Q: The target is an aspartyl-phosphate phosphatase Spo0E family protein from Clostridiaceae: MSKQKELKEQIIELRNKMHIIIESKNDLLDYEVLSISQQLDHLLNEYYDVLSHIKNIKNIKKSSLEKFNR

The starting antibody Fv, numbered sequentially along each chain, is: VH: EVQLQQSGAELVKPGASVKLSCTSSGFTISDYTMQWVKQRPEEGLEWIGRINVKSGNIKYDPKFQGKATITVDTSSNTAYLQLNSLTSEDTALYYCTRGLYGTPGEADYWGQGTLVTVSA VL: DIQMTQSPASLSASVGETVTITCRASGNVLHLLSWFQQKQGKSPQLLVYSSLILEDGVPSRFSGSGSGTQYSLKINSLQPEDFGTYYCQHDLVFPYTFGGGTKLEIK

Co-folded model of the target and the binder:
């Protein structure tokens, strides 16, 4: 399973957990909501880094192929 | 294939009520949140409310409290929106959508919309 | 209630250009923000959720970014089929409000 897919699933699970807590407590300043939001920030940053890395690899492979074919 | 099939257009008089339907195929609504969105002609989207079908929990935008009633019939895989005391402000296209996480933020599938026209 | 202010309200651009659409929330929405595209006469379609994640089948020229109260949708190398209206929506707390929309017209 790709790193990208694993991160996406973790983000989805964490979002769902956050919504359940918000609905039950109706308090955005709640300790559990804030803790989960910090975890979500970390996962989204990691997901963004993975997406950026994938794009860079694709660009490098495309550029290398163009050089060899010339 | 996931589909949300909405009922046909409605032409109604002020003060009347109307009940719109949204029948789903390709998934079981009991595992999802079903929600409704309003769009007046040439205007933006307004969130009306949602039902978490498993729990039965319903939430509305305060602007639609008393105006709109969301219900479901799980045996027919159908969500409903009832609009009461219709006025010209209720003339709009009404969409149903599904949400995966008890919220509309991941509304991945939308119905085709039902036009409600309120005219004297 | 959290209000979403979307800018610009309308935008004209040429094929091949890059455009950016912005949503500002009146309070922190904690990345719980989605972007939708609505082509004229059609239902809205989900493009981006959780501020950053592309829905399956959405071209990679679309990207979401932002945090806190400021979020953006970027469309690289604009195509004729990108014409339409774009909406953001938060789903942190009820009501789950939409932005006012950005109408994108292709020159």
């Amino acid at each position: 399973m790709s790193k990208q897919k694993e991160l996406k699933e973790q983000i989805i699970e964490l979002r769902n957990k956050m919504h359940i807590i918000i609905e039950s407590k109706n308090d955005l300043l709640d300790y559990e909501v804030l803790s989960i939001s910090q975890q979500l920030d970390h996962l989204l940053n990691e997901y963004y880094d993975v997406l950026s890395h994938i794009k860079n690899i694709k660009n490098i492979k495309k550029s290398s192929l163009e050089k060899f074919n010339r | 294939e996931v589909q949300l099939q909405q009922s046909g257009a409605e032409l109604v008089k002020p003060g009347a009520s109307v009940k719109l339907s949204c029948t789903s195929s390709g998934f079981t609504i009991s595992d999802y949140t079903m929600q409704w969105v309003k769009q007046r002609p040439e205007e933006g989207l307004e969130w009306i409310g949602r039902i978490n079908v498993k729990s039965g929990n319903i939430k509305y935008d305060p602007k639609f409290q008393g105006k709109a009633t969301i219900t479901v019939d799980t045996s027919s895989n159908t969500a409903y929106l009832q609009l009461n005391s219709l006025t010209s402000e209720d003339t709009a296209l009404y969409y149903c959508t599904r949400g995966l996480y008890g919220t509309p933020g991941e509304a991945d599938y939308w119905g085709q919309g039902t036009l409600v026209t309120v005219s004297a | 209630d959290i209000q979403m202010t979307q800018s610009p309200a309308s935008l004209s651009a040429s094929v091949g250009e890059t455009v950016t659409i912005t949503c500002r929330a009146s309070g922190n929405v904690l990345h719980l923000l989605s972007w939708f595209q609505q082509k004229q006469g059609k239902s809205p379609q989900l493009l981006v959720y959780s501020s950053l994640i592309l829905e399956d089948g959405v071209p990679s020229r679309f990207s979401g970014s932002g945090s806190g109260t400021q979020y953006s949708l970027k469309i690289n190398s604009l195509q004729p089929e990108d014409f339409g209206t774009y909406y953001c929506q938060h789903d942190l707390v009820f009501p789950y409000t939409f932005g006012g929309g950005t109408k994108l017209e292709i020159k």

A: All structures and binding effects here are computed estimates, untested by experiment.

Q: What does lysine in place of heavy-chain Ala107, in CDR-H3, do?

A: It gives a better predicted binder, which becomes the template. Neither side chain holds a target contact, so the effect may be indirect. Nearby, heavy-chain Tyr101 and Pro104 gain contacts with the target's His19 and Ile12, respectively, while heavy-chain Glu106 loses its salt bridge to target Arg15.

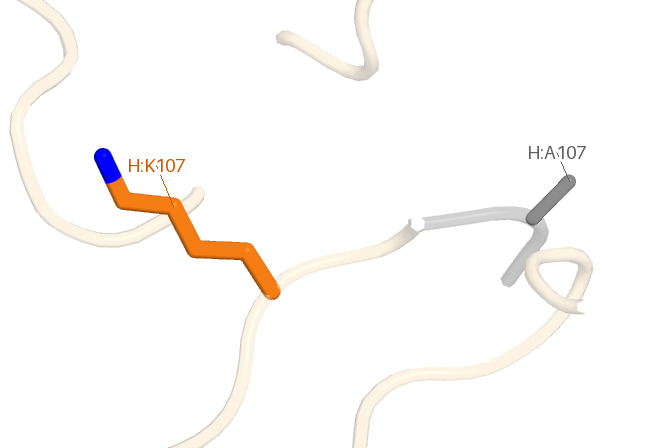
Lysine (new, orange) in place of heavy-chain Ala107 (old, gray, overlaid on the new pose), with no target residue (blue in close-ups) near enough to draw. Throughout, dashed lines are the polar contacts of just the one model drawn; the text follows the consensus of the predictions, so the two can differ.

Q: And lysine in place of light-chain His31, in CDR-L1?

A: Predicted binding is about the same, so the template stays. Histidine hydrogen-bonds to the target's Asp41 and touches Leu44. Lysine keeps the latter contact, forms a salt bridge with Asp41 and hydrogen-bonds to Asn45, for no net gain.

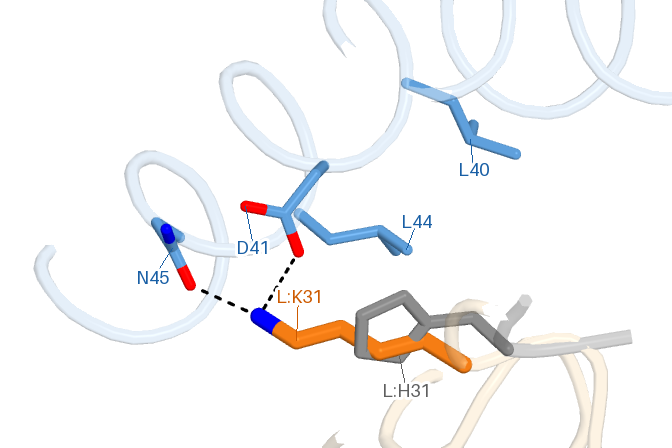
Lysine in place of light-chain His31, beside target Leu40, Asp41, Leu44 and Asn45.

Q: What about light-chain swaps to tyrosine in place of Leu30, lysine in place of Tyr49 and histidine in place of Tyr96?

A: This design is a poorer predicted binder. The original residues lie against the target's Ser37, Ile12 and, marginally, His19. The variant cannot be placed reliably on the target, so contacts cannot explain the loss.

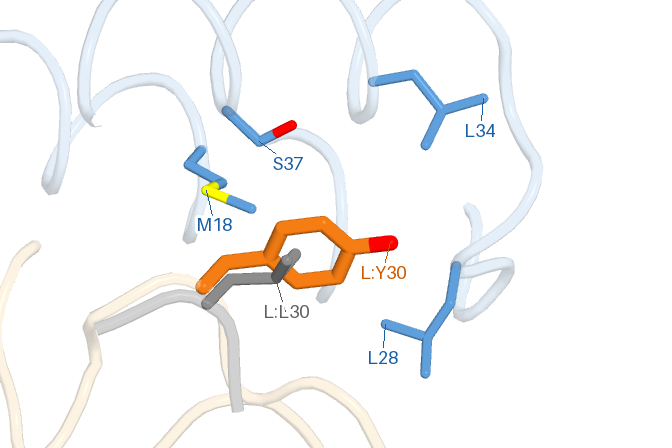
Tyrosine in place of light-chain Leu30, with target Met18, Leu28, Leu34 and Ser37.

Q: How about tyrosine in place of heavy-chain Gly102, with phenylalanine in place of light-chain Leu92?

A: The result is a far better predicted binder and the new template. In CDR-H3, glycine only grazes the target, whereas tyrosine makes a backbone hydrogen bond to its Asn16. In CDR-L3, phenylalanine keeps leucine's contacts with target Ile22 and Leu28 and reaches Met18 and Val33, plausibly filling that hydrophobic patch more fully. Heavy-chain Asn52 and Ser55 also gain hydrogen bonds to target Glu23. Neither swap can take sole credit.

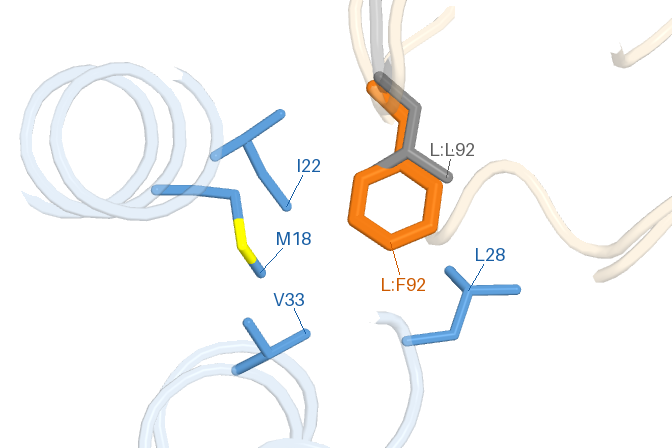
Phenylalanine in place of light-chain Leu92, among target Met18, Ile22, Leu28 and Val33.

Q: What follows from glutamate in place of light-chain Asp91?

A: A poorer predicted binder. Glutamate gains a salt bridge to the target's Arg15 and keeps the backbone hydrogen bond to His19, but loses aspartate's other hydrogen bond to that histidine. The shorter side chain seems to fit better.

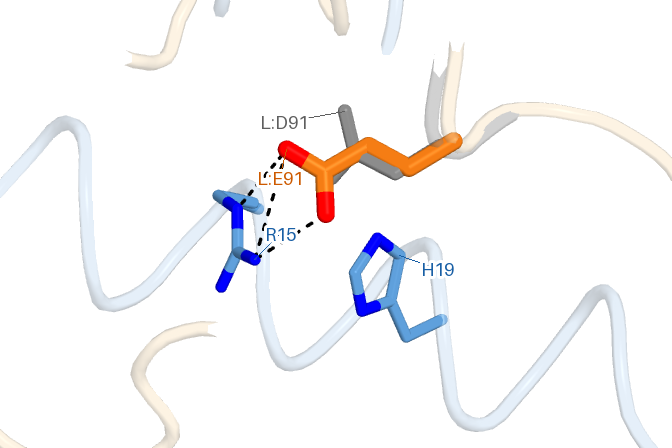
Glutamate in place of light-chain Asp91, near target Arg15 and His19.

Q: Suppose the light chain takes valine in place of Leu32, tyrosine in place of Phe92 and leucine in place of Val93?

A: That makes a far poorer predicted binder. Position 32 trades the target's Leu40 for Met18, position 92 loses Leu28, and position 93 keeps its partners. Tyrosine's hydroxyl may suit the nonpolar patch badly, though its effect is not isolated.

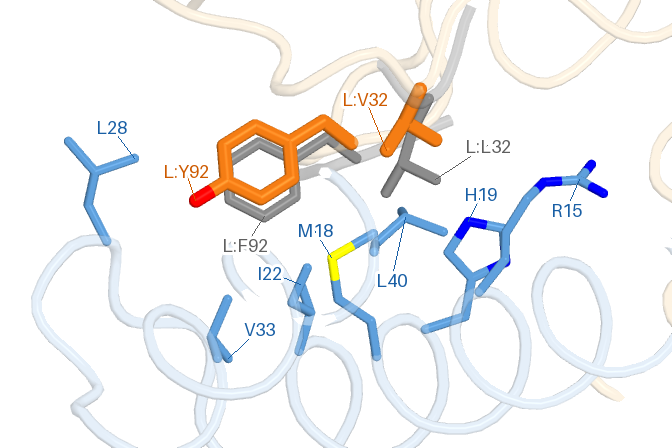
Tyrosine in place of light-chain Phe92 and valine in place of Leu32, with target Arg15, Met18, His19, Ile22, Leu28, Val33 and Leu40.

Q: And isoleucine in place of light-chain Ser51, in CDR-L2?

A: This single swap yields a far poorer predicted binder. Serine just brushes the target's Leu44, and isoleucine makes no lasting contact. Light-chain Leu32 loses target Leu40 and light-chain Phe92 loses Met18, suggesting that the branched side chain disturbs neighboring loops.

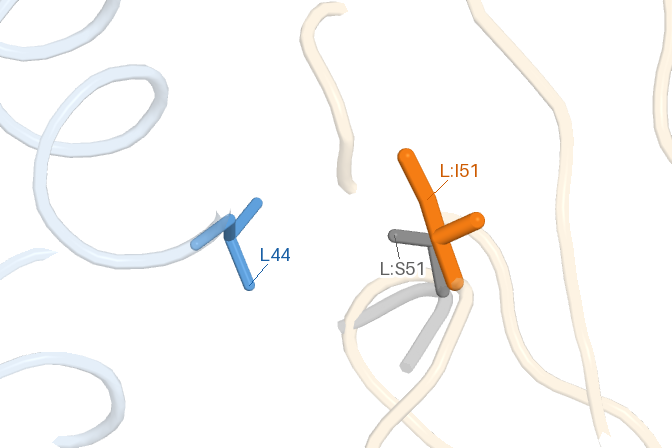
Isoleucine in place of light-chain Ser51, near target Leu44.

Q: What of asparagine in place of heavy-chain Ser55, glycine in place of heavy-chain Lys59 and threonine in place of light-chain Asp56?

A: Together they produce a far poorer predicted binder. The heavy-chain swaps, both in CDR-H2, remove hydrogen bonds to the target's Glu23, while threonine gives up a salt bridge to its Lys8. Any of these losses could contribute.

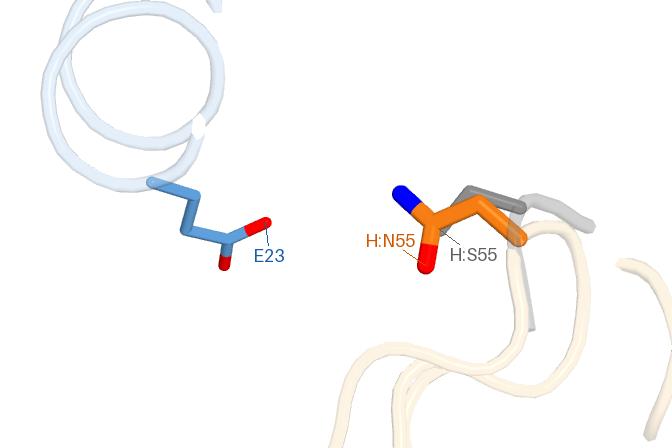
Asparagine in place of heavy-chain Ser55, near target Glu23.

Q: How does the design fare with leucine in place of heavy-chain Pro104, glycine in place of light-chain Asp56 and leucine in place of light-chain Phe94?

A: It is a far poorer predicted binder. The original residues meet the target's Glu9, Lys8 and Ile22, respectively. The modeled complex is too uncertain to show what replaces those contacts.

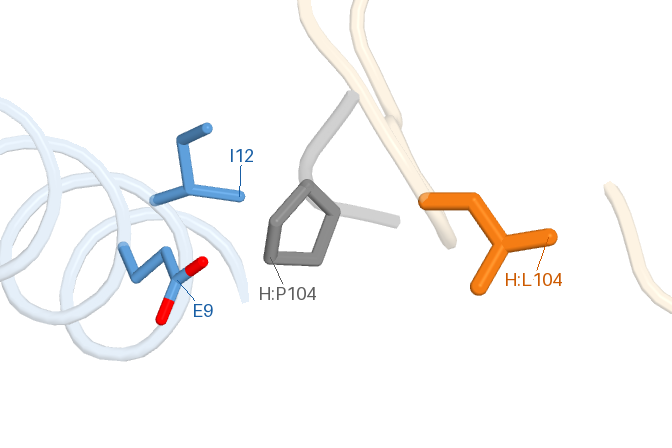
Leucine in place of heavy-chain Pro104, overlaid on the template's pose, with target Glu9 and Ile12.

Q: What happens with asparagine in place of heavy-chain Ser55, glycine in place of heavy-chain Tyr102 and leucine in place of light-chain Phe92?

A: A poorer predicted binder results. The hydrogen bonds from position 55 to the target's Glu23 and from position 102 to its Asn16 disappear, and leucine falls short of Met18 and Val33. This fits the aromatic pair being useful, although the asparagine clouds the comparison.

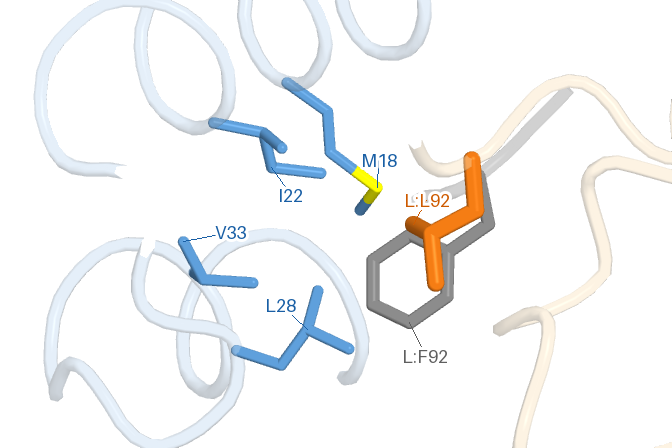
Leucine in place of light-chain Phe92, with target Met18, Ile22, Leu28 and Val33.

Q: And leucine in place of heavy-chain Arg50, arginine in place of heavy-chain Leu100 and glutamate in place of light-chain Tyr96?

A: The combination is a far poorer predicted binder, with no dependable binding arrangement. Leucine cannot make Arg50's salt bridge to the target's Glu23, and the other swaps put charges where uncharged residues skim its His19. Either could be costly.

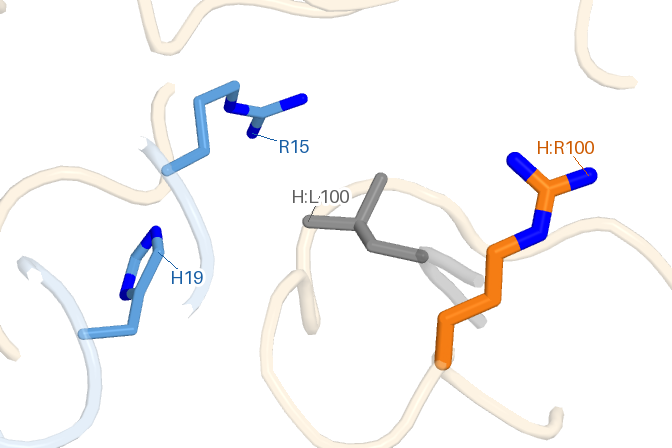
Arginine in place of heavy-chain Leu100, with target Arg15 and His19.

Q: What about phenylalanine in place of heavy-chain Tyr102?

A: It is a comparable predicted binder, and the template keeps tyrosine. The backbone hydrogen bond to the target's Asn16 survives, and the ring touches Ile12 and Arg15. The hydroxyl appears dispensable.

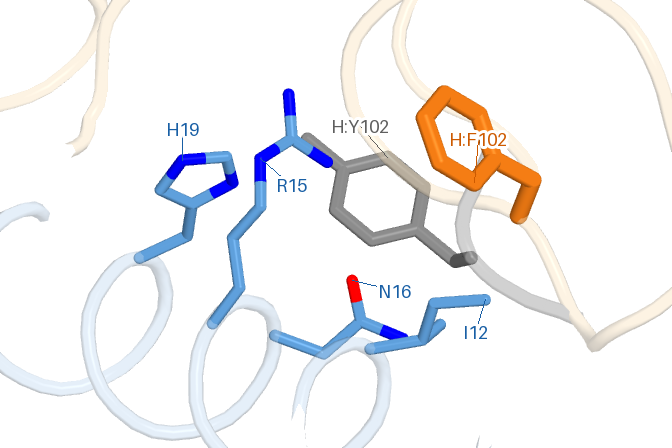
Phenylalanine in place of heavy-chain Tyr102, with target Ile12, Arg15, Asn16 and His19.

Q: How about histidine in place of Leu30, aspartate in place of Tyr49 and leucine in place of Ile53, all light-chain?

A: These give a better predicted binder, and all pass into the template. Histidine adds a hydrogen bond to the target's Ser37. Aspartate, in the framework, trades contact with target Ile12 for a salt bridge to Arg15, while leucine picks up Ile12 and retains Lys8, Ile11 and Tyr47. The swaps look complementary, but their shares are unknown.

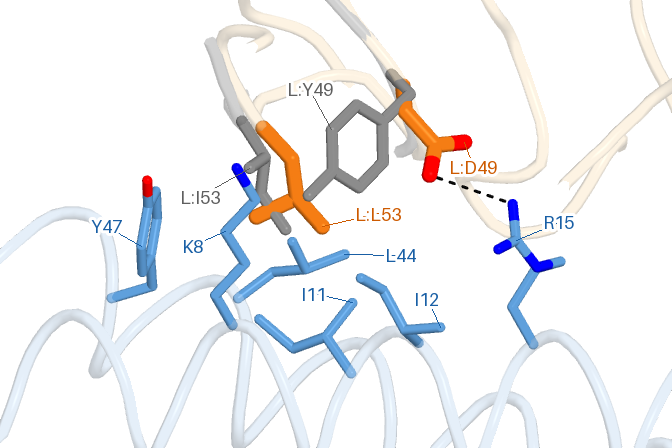
Leucine in place of light-chain Ile53 and aspartate in place of Tyr49, with target Lys8, Ile11, Ile12, Arg15, Leu44 and Tyr47.

Q: Then what of light-chain glycine in place of Ser50, glutamate in place of Asp91 and tyrosine in place of Phe94?

A: The design is a poorer predicted binder. Glycine gains a backbone hydrogen bond to the target's Arg15, and tyrosine leaves Ile22 to hydrogen-bond with Glu23. Glutamate again pairs with Arg15 and drops a hydrogen bond to His19. Light-chain Asp49 loses its own bridge to Arg15, so the acids may compete.

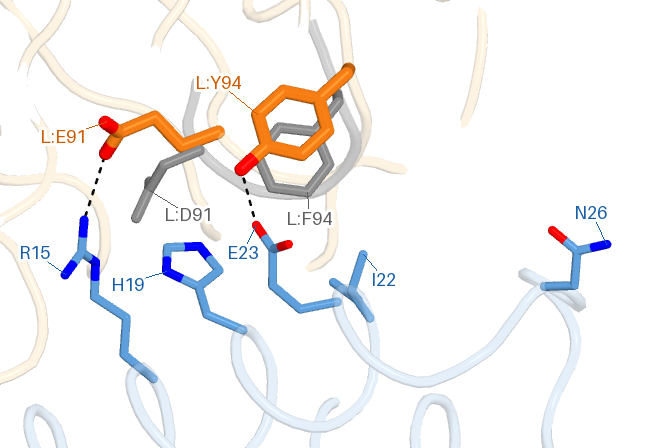
Glutamate in place of light-chain Asp91 and tyrosine in place of Phe94, with target Arg15, His19, Ile22, Glu23 and Asn26.

Q: And phenylalanine in place of light-chain Leu53, with tyrosine in place of light-chain Asp91?

A: This pair also makes a poorer predicted binder. Phenylalanine exchanges the target's Ile12 for Leu44. Tyrosine hydrogen-bonds to target Arg15 but, like glutamate, keeps only the backbone hydrogen bond to His19. That shared loss may matter, though the swaps are not separated here.

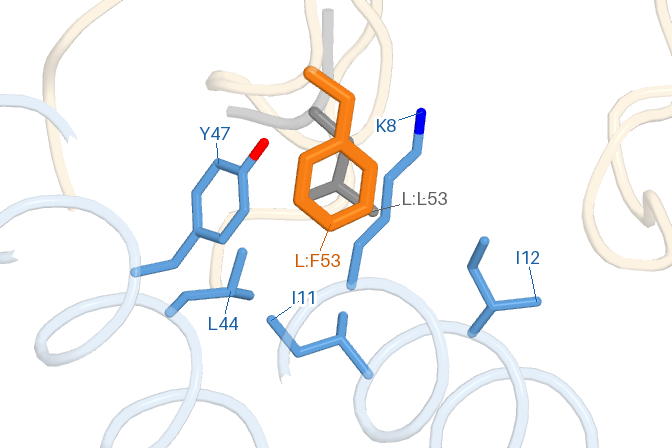
Phenylalanine in place of light-chain Leu53, with target Lys8, Ile11, Ile12, Leu44 and Tyr47.

Q: What comes of tyrosine in place of heavy-chain Arg50, glycine in place of heavy-chain Ser55 and leucine in place of light-chain His31?

A: A far poorer predicted binder, whose position on the target is unresolved. The swaps remove side chains that bond to the target's Glu23 and Asp41, but the blame cannot be divided.

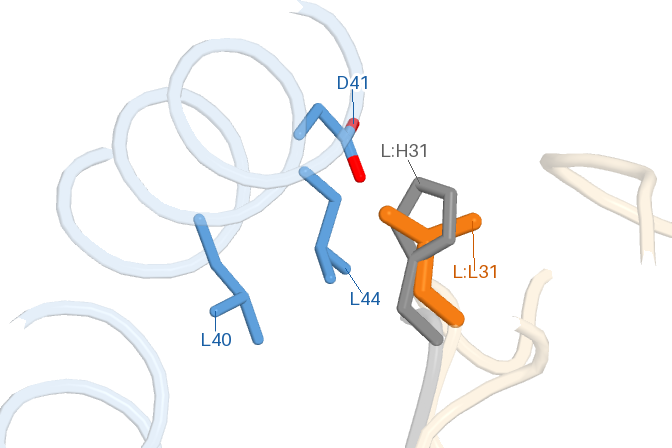
Leucine in place of light-chain His31, with target Leu40, Asp41 and Leu44.

Q: And phenylalanine in place of light-chain His31?

A: That is a better predicted binder and becomes the template. The ring gives up the hydrogen bond to the target's Asp41 but rests against Asp41, Leu44 and Asn45. Light-chain His30 switches its hydrogen bond from target Ser37 to Asp41. Since lysine brought no gain, a broad ring may suit this helical surface better than a charge.

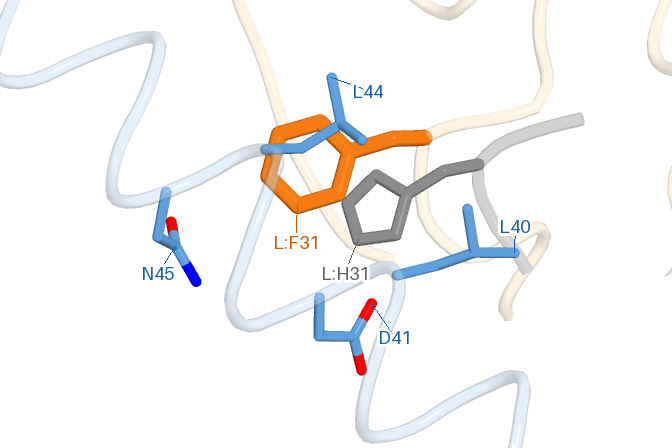
Phenylalanine in place of light-chain His31, with target Leu40, Asp41, Leu44 and Asn45.

Q: Which design is best overall?

A: This last template is a far better predicted binder than the start, with a confidently modeled interface. It carries heavy-chain Tyr102 and Lys107, and light-chain His30, Phe31, Asp49, Leu53 and Phe92: VH: EVQLQQSGAELVKPGASVKLSCTSSGFTISDYTMQWVKQRPEEGLEWIGRINVKSGNIKYDPKFQGKATITVDTSSNTAYLQLNSLTSEDTALYYCTRGLYYTPGEKDYWGQGTLVTVSA VL: DIQMTQSPASLSASVGETVTITCRASGNVHFLLSWFQQKQGKSPQLLVDSSLLLEDGVPSRFSGSGSGTQYSLKINSLQPEDFGTYYCQHDFVFPYTFGGGTKLEIK

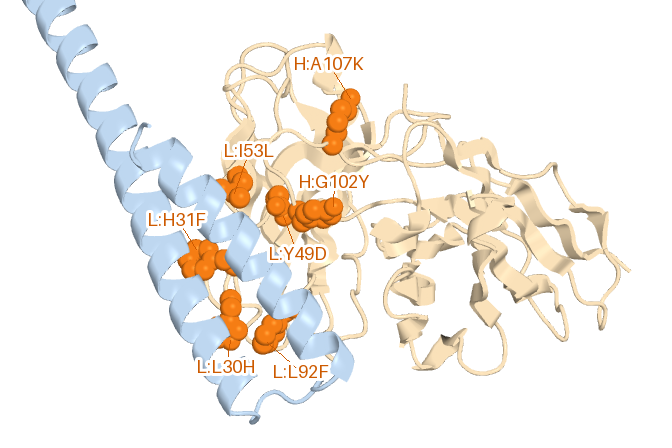
The final complex, with the target pale blue, the binder pale orange and the changed side chains as orange spheres.

Q: What does this target want from a binder?

A: The predictions favor aromatic rings at light-chain 92, against the target's Met18, Leu28 and Val33; at light-chain 31, over its Leu44; and at heavy-chain 102, beside its Asn16. Light-chain leucines at 32, 52 and 53 cover further helical surface.

Among polar partners, they favor heavy-chain Arg50, Asn52, Ser55 and Lys59 around target Glu23. On the light chain, Asp49 pairs with target Arg15, Asp91 with His19, and His30 with Asp41. Heavy-chain Lys107 appears to help indirectly.

They disfavor isoleucine at light-chain 51, larger residues at light-chain 91, and combinations that strip partners from target Glu23. An added salt bridge alone is no assurance of stronger predicted binding.